An arginine on one of the target's helices gave this site its character, offering a positive charge and hydrogen-bond donors beside loops containing histidine, glycine and proline. The target was a DUF5666 domain-containing protein from Ferrovibrio, possibly a single domain of it, and the binder was a 72-residue minibinder.

Target sequence: MALLSGGALFSGGVLAHHGWGSYDSNTVLTLDGTVAEIDPNNPHGELKLKTADKLWIVTLSPPSRMAARGKPLSEIKVGDKVVAVGYPSRSRPDEMRAERVTHNGFTVELR

Starting binder: QAGLTPRERRRVRRFERRIRRIARRLAGLSDDARYAISLRIYQRNKRRFRRRGYSPALRAALTAVMELKLFP

Predicted complex (target, then binder):
Amino acid sequence: MALLSGGALFSGGVLAHHGWGSYDSNTVLTLDGTVAEIDPNNPHGELKLKTADKLWIVTLSPPSRMAARGKPLSEIKVGDKVVAVGYPSRSRPDEMRAERVTHNGFTVELR
Amino acid sequence: QAGLTPRERRRVRRFERRIRRIARRLAGLSDDARYAISLRIYQRNKRRFRRRGYSPALRAALTAVMELKLFP
């Protein structure tokens, strides 16, 4: 079993943690924080958001969806304030996937 | 759309129809299974677009189709 490689047994299954089923929809998180890092390079955008207690990985929707819904990911900069509402990862304790994000007074729906 | 030739625009429309059909077939699967299959399709097609030598504008348009349709 190749848990960390791009092999056929391992490729899609190991990295399937961004599907909505990988997040606990019975628990809603509201994270208010400052953007520490932005990664636009996978089918989903990602923020690292510094809150009062810790640094969160915030999984977004694809950049094309964000742009289509009025908040291109490129408008969000490191240092900006963001509020992310979504669900915690079932497997990664410092990750959540946002169903919506508020930035500069505008809320974009991601789901 | 922007910066695409008429032939390129037709190719994007055909690809969108194909991806939309695939997305409908995947909709009955669990979220994780759908994501895994969608990611495989996404990565394979991105490699194919580069290999085919498609213009940057065409590759971006085709990639956006997959992002919008395969990753709800």

Nothing was measured in a laboratory: the structures and the effect of each substitution were all computed.

In the starting model, the binder's second helix laid Asp31, Asp32, Tyr35, Leu39 and Tyr42 against the target's Ala16 to Ser22 stretch and its Pro43 and His44 loop. Glu67 and Leu68, on the third helix, met target Pro62, Ser64 and Arg65, and the binder ended in a loop carrying Phe71 and Pro72. Each variant was made from the running best and compared with it. Substitutions always refer to the binder.

## Variant 1: positions 64 and 71

The first variant combined p.Ala64Gly and p.Phe71Asp. Binder Ala64, on the third helix, only grazed target Ser64, while Phe71 rested against target Pro43 and His44 and made a backbone hydrogen bond to Arg65. Predicted affinity decreased sharply, and the binder could not be placed reliably. Glycine may have loosened the helix, or aspartate may have suited the proline surface poorly; the two effects could not be separated.

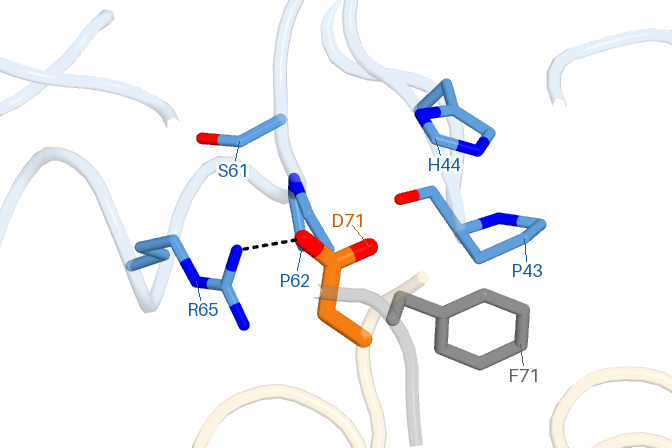
The p.Phe71Asp site, with the old side chain gray, the new one orange, and target residues including Pro43, His44 and Arg65 blue. Each close-up shows one of several predicted models, with close polar atoms joined by dashes; only those that persist from model to model count as bonds in the text.

## Variant 2: position 68

In p.Leu68Glu, an acid replaced a third-helix leucine that lay against target Ser64 and Arg65, with a backbone hydrogen bond to the latter. This was a better predicted binder and became the running best. Glu68 formed salt bridges with target Arg65 and Arg69, suggesting that a negative charge suited this basic patch better than a hydrocarbon did. The pose also shifted: binder Glu67 traded some contact with target Ser64 for a backbone hydrogen bond to Arg65, and binder Asp32 lost its bond to target Ser22.

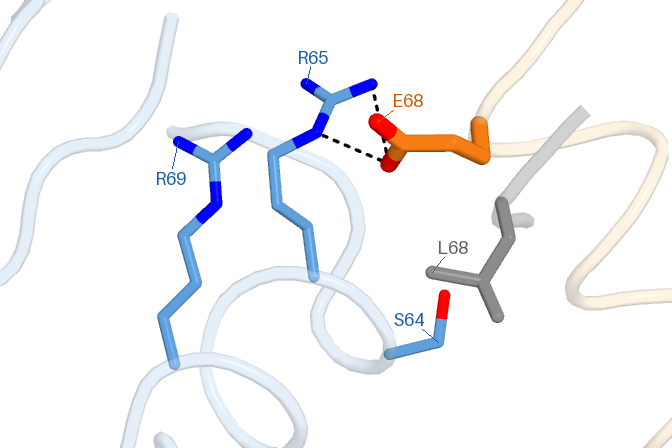
The p.Leu68Glu site with target Ser64, Arg65 and Arg69.

## Variant 3: positions 36 and 71

Next, p.Ala36Gly was paired with p.Phe71Val. Ala36, on the second helix, just brushed target His17, and Phe71 now contacted target Pro43 and, through the backbone, Arg65. The calculation strongly disfavored the pair and gave no trustworthy complex. Valine may have been a poor substitute for a flat ring, although a glycine in the helix could also have been responsible.

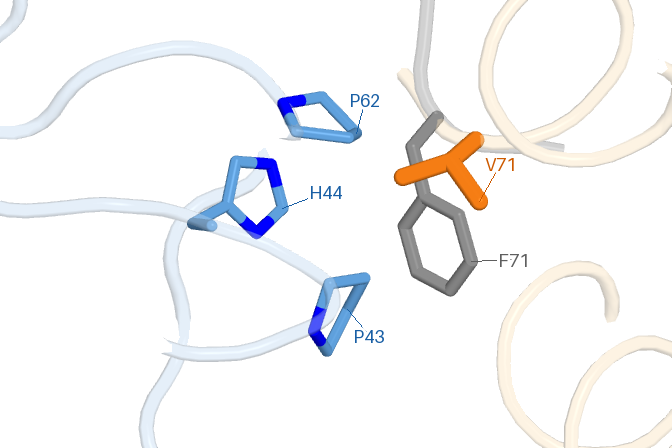
The p.Phe71Val site with target Pro43, His44 and Pro62.

## Variant 4: position 35

The substitution p.Tyr35Asp removed a second-helix ring that lay along target His17, His18, Gly19 and His44 and hydrogen-bonded to His44. Predicted affinity decreased. Asp35 held only target Gly19, touching it and bonding to its backbone. Elsewhere, binder Asp32 regained target Ser22 and binder Tyr42 met target Asn42, but Glu68 lost its salt bridge to target Arg69. The short acid probably could not replace tyrosine's broad contact.

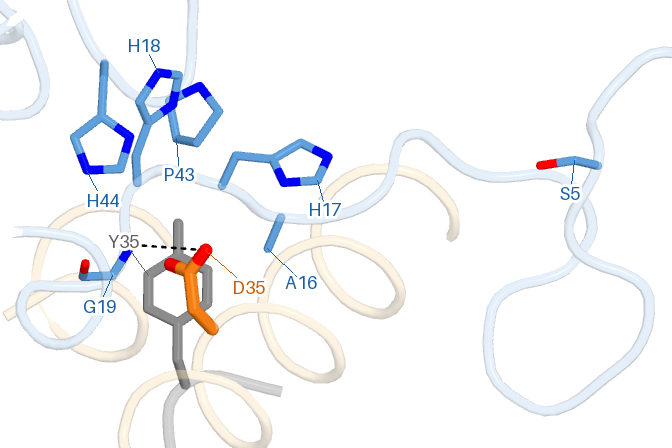
The p.Tyr35Asp site with target residues including His17, His18, Gly19 and His44.

## Variant 5: positions 36 and 39

Both p.Ala36Met and p.Leu39Gly fell on the second helix, where Ala36 skimmed target His17 and Leu39 leaned on target Pro43. The result was a much poorer predicted binder, with no dependable placement. Glycine plausibly removed a nonpolar contact and weakened the helix, but a contribution from the methionine could not be excluded.

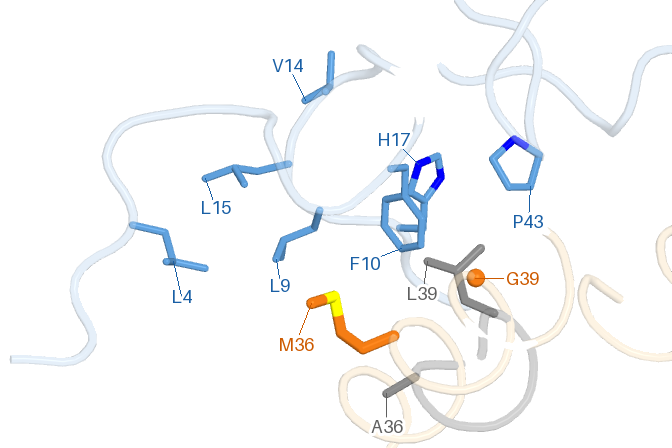
The p.Ala36Met and p.Leu39Gly sites with target residues including Leu15, His17 and Pro43.

## Variant 6: positions 43 and 67

This variant joined p.Gln43His to p.Glu67Lys. Binder Gln43, on the second helix, had no consistent target contact, whereas Glu67 touched target Pro62, hydrogen-bonded to Ser64 and made a backbone bond to Arg65. Predicted affinity fell steeply, leaving the arrangement of the chains uncertain. A lysine near the target's arginines may have been repelled, though neither substitution was tested alone.

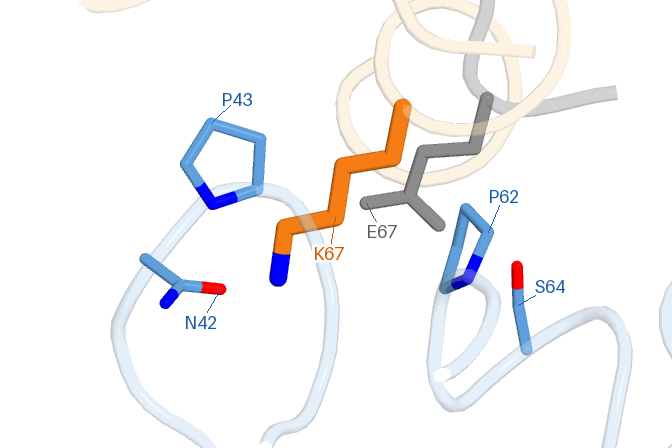
The p.Glu67Lys site with target Asn42, Pro43, Pro62 and Ser64.

## Variant 7: position 72

The binder's terminal proline, which made backbone hydrogen bonds to target Trp20 and Arg97, was changed by p.Pro72Met. The variant was heavily disfavored by the calculation, and no credible pose emerged. Backbone contacts can still depend on the side chain: proline's ring restricts the chain and may have held the terminus in position.

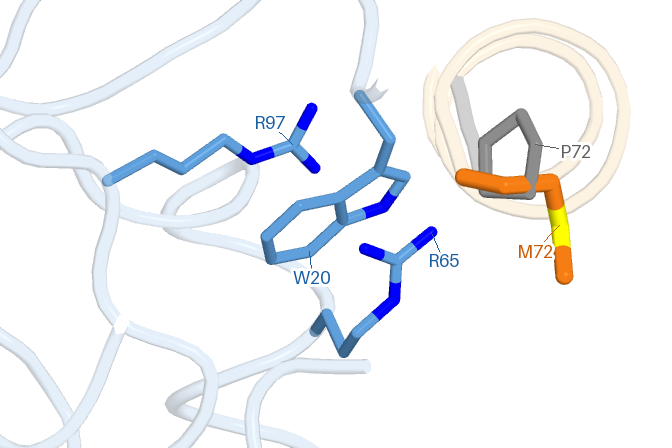
The p.Pro72Met variant laid onto the earlier design's pose, with target Trp20, Arg65 and Arg97.

## Variant 8: position 31

With p.Asp31Asn, a neutral amide replaced a second-helix acid that sat against target Gly21 and hydrogen-bonded to its backbone. This was a poorer predicted binder. Asn31 still touched that glycine, but the hydrogen bond disappeared and the pose moved. A carboxylate generally accepts a backbone NH more strongly than an amide does, which may explain the difference.

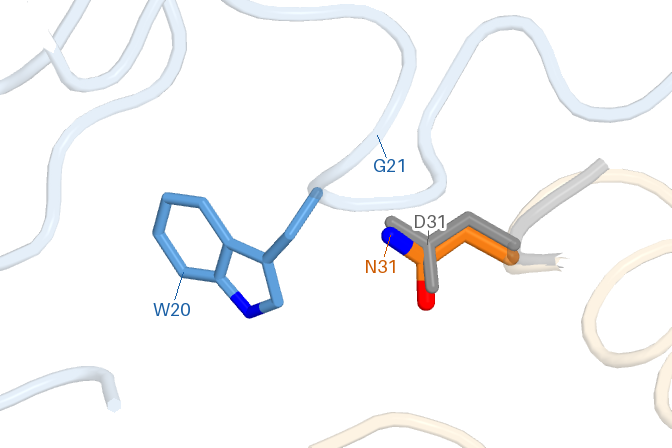
The p.Asp31Asn site with target Trp20 and Gly21.

## Variant 9: position 71

The single substitution p.Phe71Met put a flexible nonpolar chain in place of the ring lying on target Pro43. A large decrease in predicted affinity followed, and the binder's position became unreliable. Aromatic faces stack well against proline rings, so hydrophobicity alone was probably insufficient here.

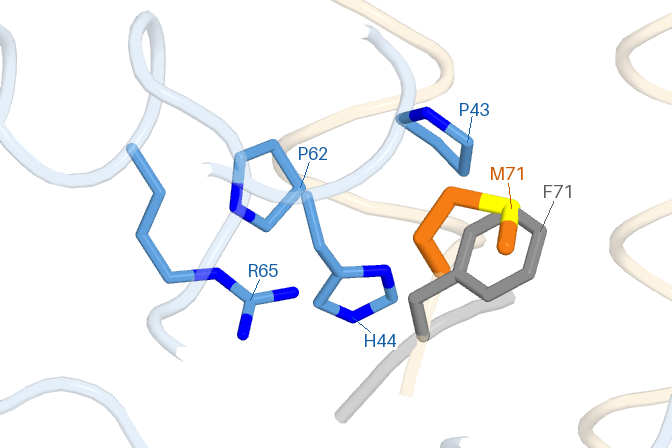
The p.Phe71Met site with target Pro43, His44, Pro62 and Arg65.

## Variant 10: position 71

In p.Phe71Tyr, the ring that met target Pro43 gained a hydroxyl. The calculation strongly disfavored it and produced no convincing complex. Keeping an aromatic ring was therefore not enough. The hydroxyl may have lacked room or been buried without a partner, but there was no reliable structure to decide between these ideas.

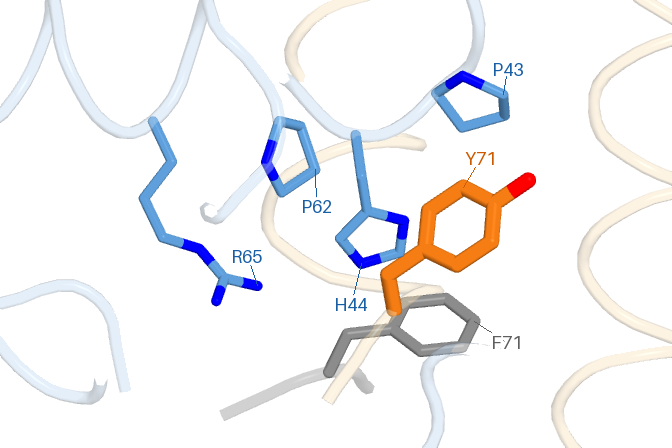
The p.Phe71Tyr site with target Pro43, His44, Pro62 and Arg65.

## Variant 11: position 72

The substitution p.Pro72Glu placed an acidic side chain at the terminus, where proline had made backbone bonds to target Trp20 and Arg97. It gave a far poorer predicted binder that could not be positioned with confidence. Even near target arginines, added negative charge apparently did not compensate for losing proline's shape.

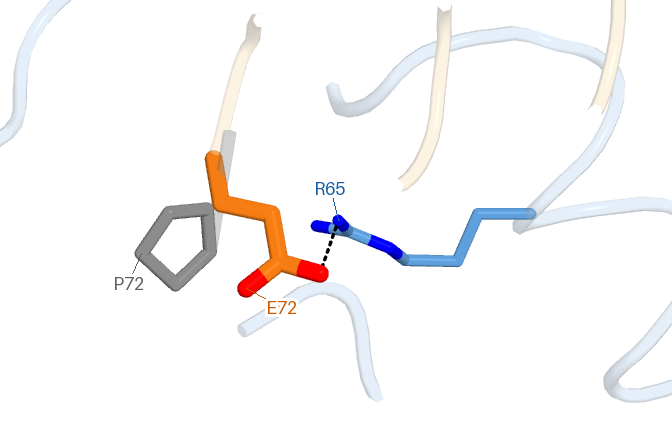
The p.Pro72Glu site with target Arg65.

## Variant 12: position 68

With p.Glu68Tyr, a neutral aromatic residue replaced the glutamate bridging target Arg65 and Arg69. Predicted affinity decreased greatly. Tyr68 lay against target Arg65 without the salt bridges, and binder Glu67 exchanged its backbone bond to that arginine for a bond to the backbone of target Ser64. As with leucine, contact without charge seemed to serve this patch less well.

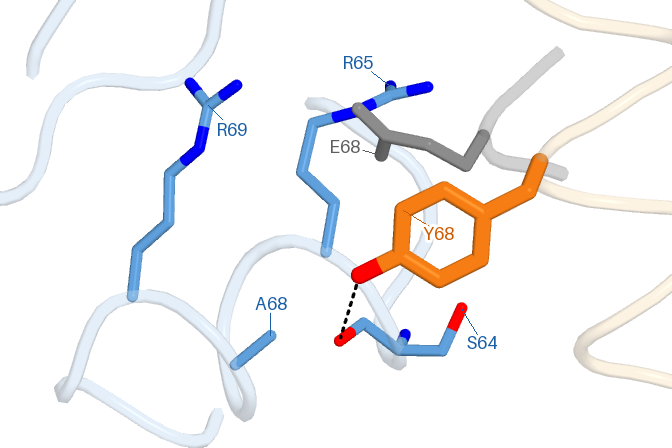
The p.Glu68Tyr site with target Ser64, Arg65, Ala68 and Arg69.

## Variant 13: position 72

A long, positive side chain was introduced by p.Pro72Lys, in place of the proline bonded to target Trp20 and Arg97. This was strongly disfavored by the calculation, with no well-defined pose. Charge repulsion was possible, but neutral, acidic and basic replacements had all fared badly, pointing to loss of the proline ring as the likely common cause.

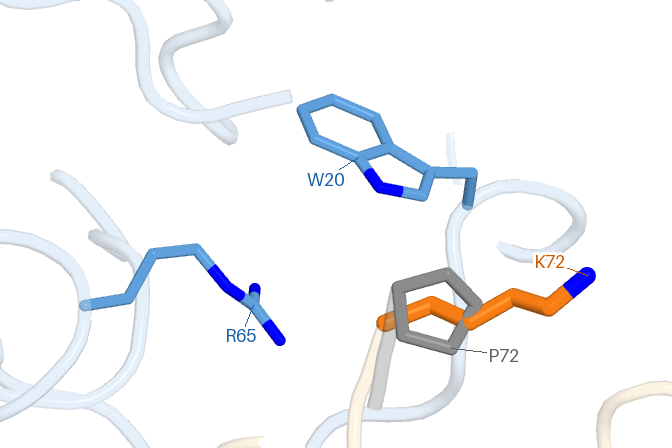
The p.Pro72Lys site with target Trp20 and Arg65.

## Variant 14: position 71

In p.Phe71Leu, a branched aliphatic group replaced the ring against target Pro43. The variant was a much poorer predicted binder, and its placement was uncertain. Taken with methionine and tyrosine, leucine suggested that this position needed phenylalanine's particular combination of flatness, size and nonpolar character.

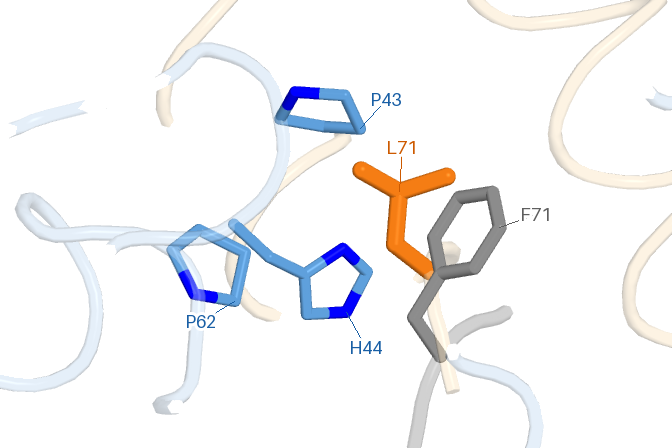
The p.Phe71Leu site with target Pro43, His44 and Pro62.

## Variant 15: position 36

The substitution p.Ala36Arg put a long, charged side chain where alanine had made only glancing contact with target His17. Predicted affinity increased, and Arg36 joined Glu68 in the running best. The arginine made no persistent contact with the target, so the interface contacts did not explain the gain.

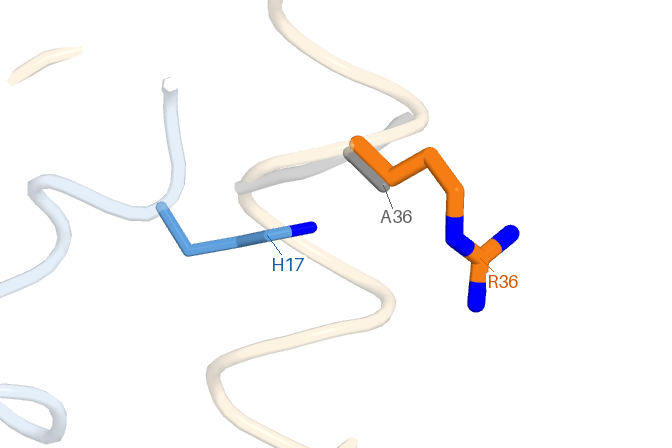
The p.Ala36Arg site with target His17.

## Variant 16: positions 37 and 39

Two second-helix substitutions came together, p.Ile37Ala and p.Leu39Met. Ile37 had no regular partner on the target, and Leu39 rested on target Pro43. The pair was favored by the calculation, and both were carried into the running best. Ala37 likewise lacked a lasting contact, while Met39 kept the one with target Pro43. Methionine may have fitted that ring more comfortably, or alanine may have stabilized the helix; neither could be credited alone.

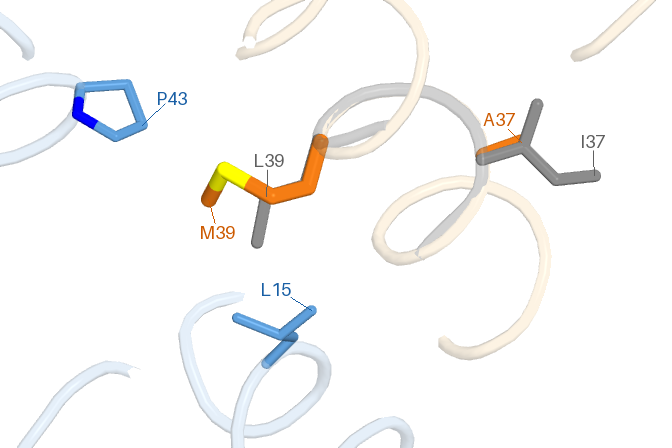
The p.Leu39Met and p.Ile37Ala sites, with the old binder laid onto the new pose, beside target Leu15 and Pro43.

## Variant 17: position 35

The substitution p.Tyr35Asp was now made in the updated running best, where tyrosine contacted target His18, Gly19 and His44 and hydrogen-bonded to His44. Predicted affinity dropped sharply. Asp35 only grazed the target from Ala16 to Gly19, and binder Asp31 lost its contact with target Gly19. Loss of the ring was again the likely cause, and the larger setback than in variant 4 suggested that a substitution's cost depended on the surrounding design.

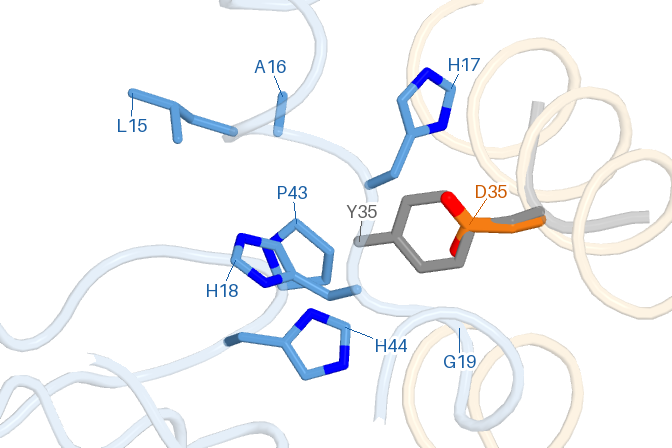
The p.Tyr35Asp site with target residues including Ala16, His17, His18, Gly19 and His44.

## Variant 18: position 27

On the first helix, p.Ala27Glu added an acid at a position with no sustained target contact. Predicted affinity was essentially unchanged, and the substitution was not kept. Glu27 found no steady partner either, so its charge probably lay too far from the target to matter.

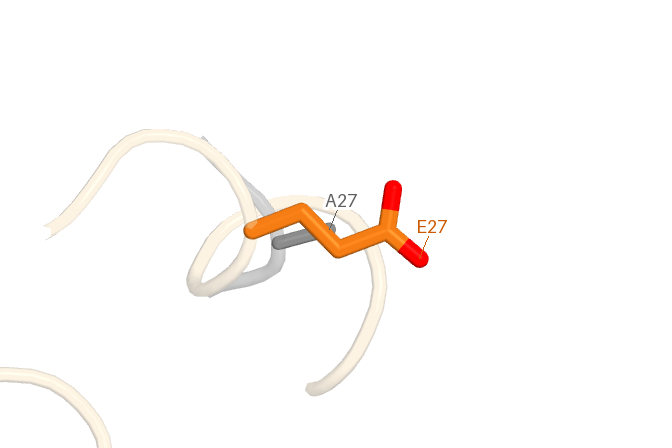
The p.Ala27Glu site, with no target residue close enough to be drawn.

## Variant 19: position 35

With p.Tyr35Phe, the hydroxyl was removed from the tyrosine that lay against target His18, Gly19 and His44 and hydrogen-bonded to His44. This made a far poorer predicted binder, for which no reliable complex was obtained. Because the ring remained, the result suggested that the hydroxyl mattered, probably through its bond to the target histidine.

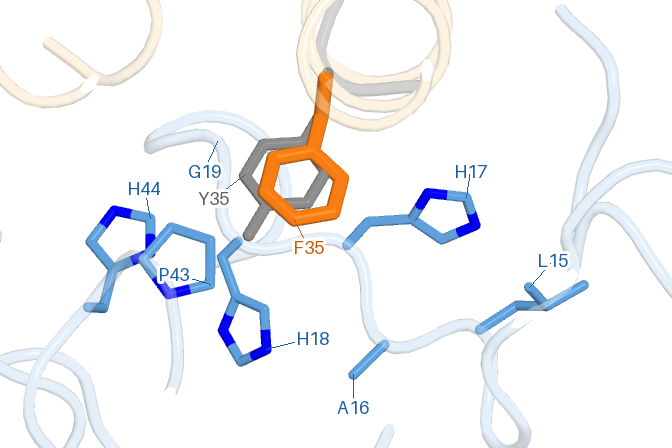
The p.Tyr35Phe site with target residues including His18, Gly19 and His44.

## The resulting design and the target's preferences

The overall best was variant 16, carrying p.Ala36Arg, p.Ile37Ala, p.Leu39Met and p.Leu68Glu. It was a far better predicted binder than the starting design, and its interface was modelled with confidence.

Final binder: QAGLTPRERRRVRRFERRIRRIARRLAGLSDDARYRASMRIYQRNKRRFRRRGYSPALRAALTAVMEEKLFP

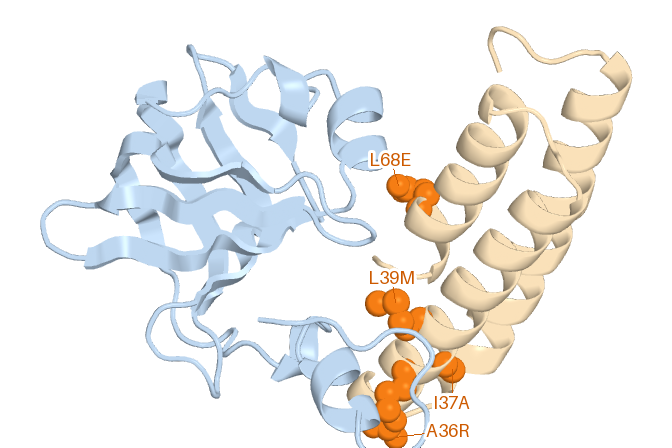
The whole final complex, with the target pale blue, the binder pale orange, and side chains that differ from the start as orange spheres.

On the binder's third helix, the predictions favored glutamate at position 68, pairing with target Arg65 and Arg69, over leucine or tyrosine. Neighboring Glu67 engaged target Pro62, Ser64 and Arg65, although the evidence against lysine there came only from a double substitution. At the binder's terminus, they favored Phe71 against target Pro43, and Pro72 with its backbone bonds to target Trp20 and Arg97, over every replacement tried.

Along the second helix, the predictions favored aspartate at 31 for bonding to the backbone of target Gly21, and tyrosine at 35, with both its ring and its hydroxyl, beside target His18, Gly19 and His44. Binder Met39 and Tyr42, the latter never varied, supplied further nonpolar contact with target Pro43. Arg36 was favored without an evident contact, and Ala37 and Met39 were supported only as a pair.

The changes to avoid, by these calculations, were removing the acids at binder positions 31 and 68, replacing the terminal proline, and treating phenylalanine and tyrosine as interchangeable at 35 or 71. Glycine in the helices was also suspect, though it was never tested alone.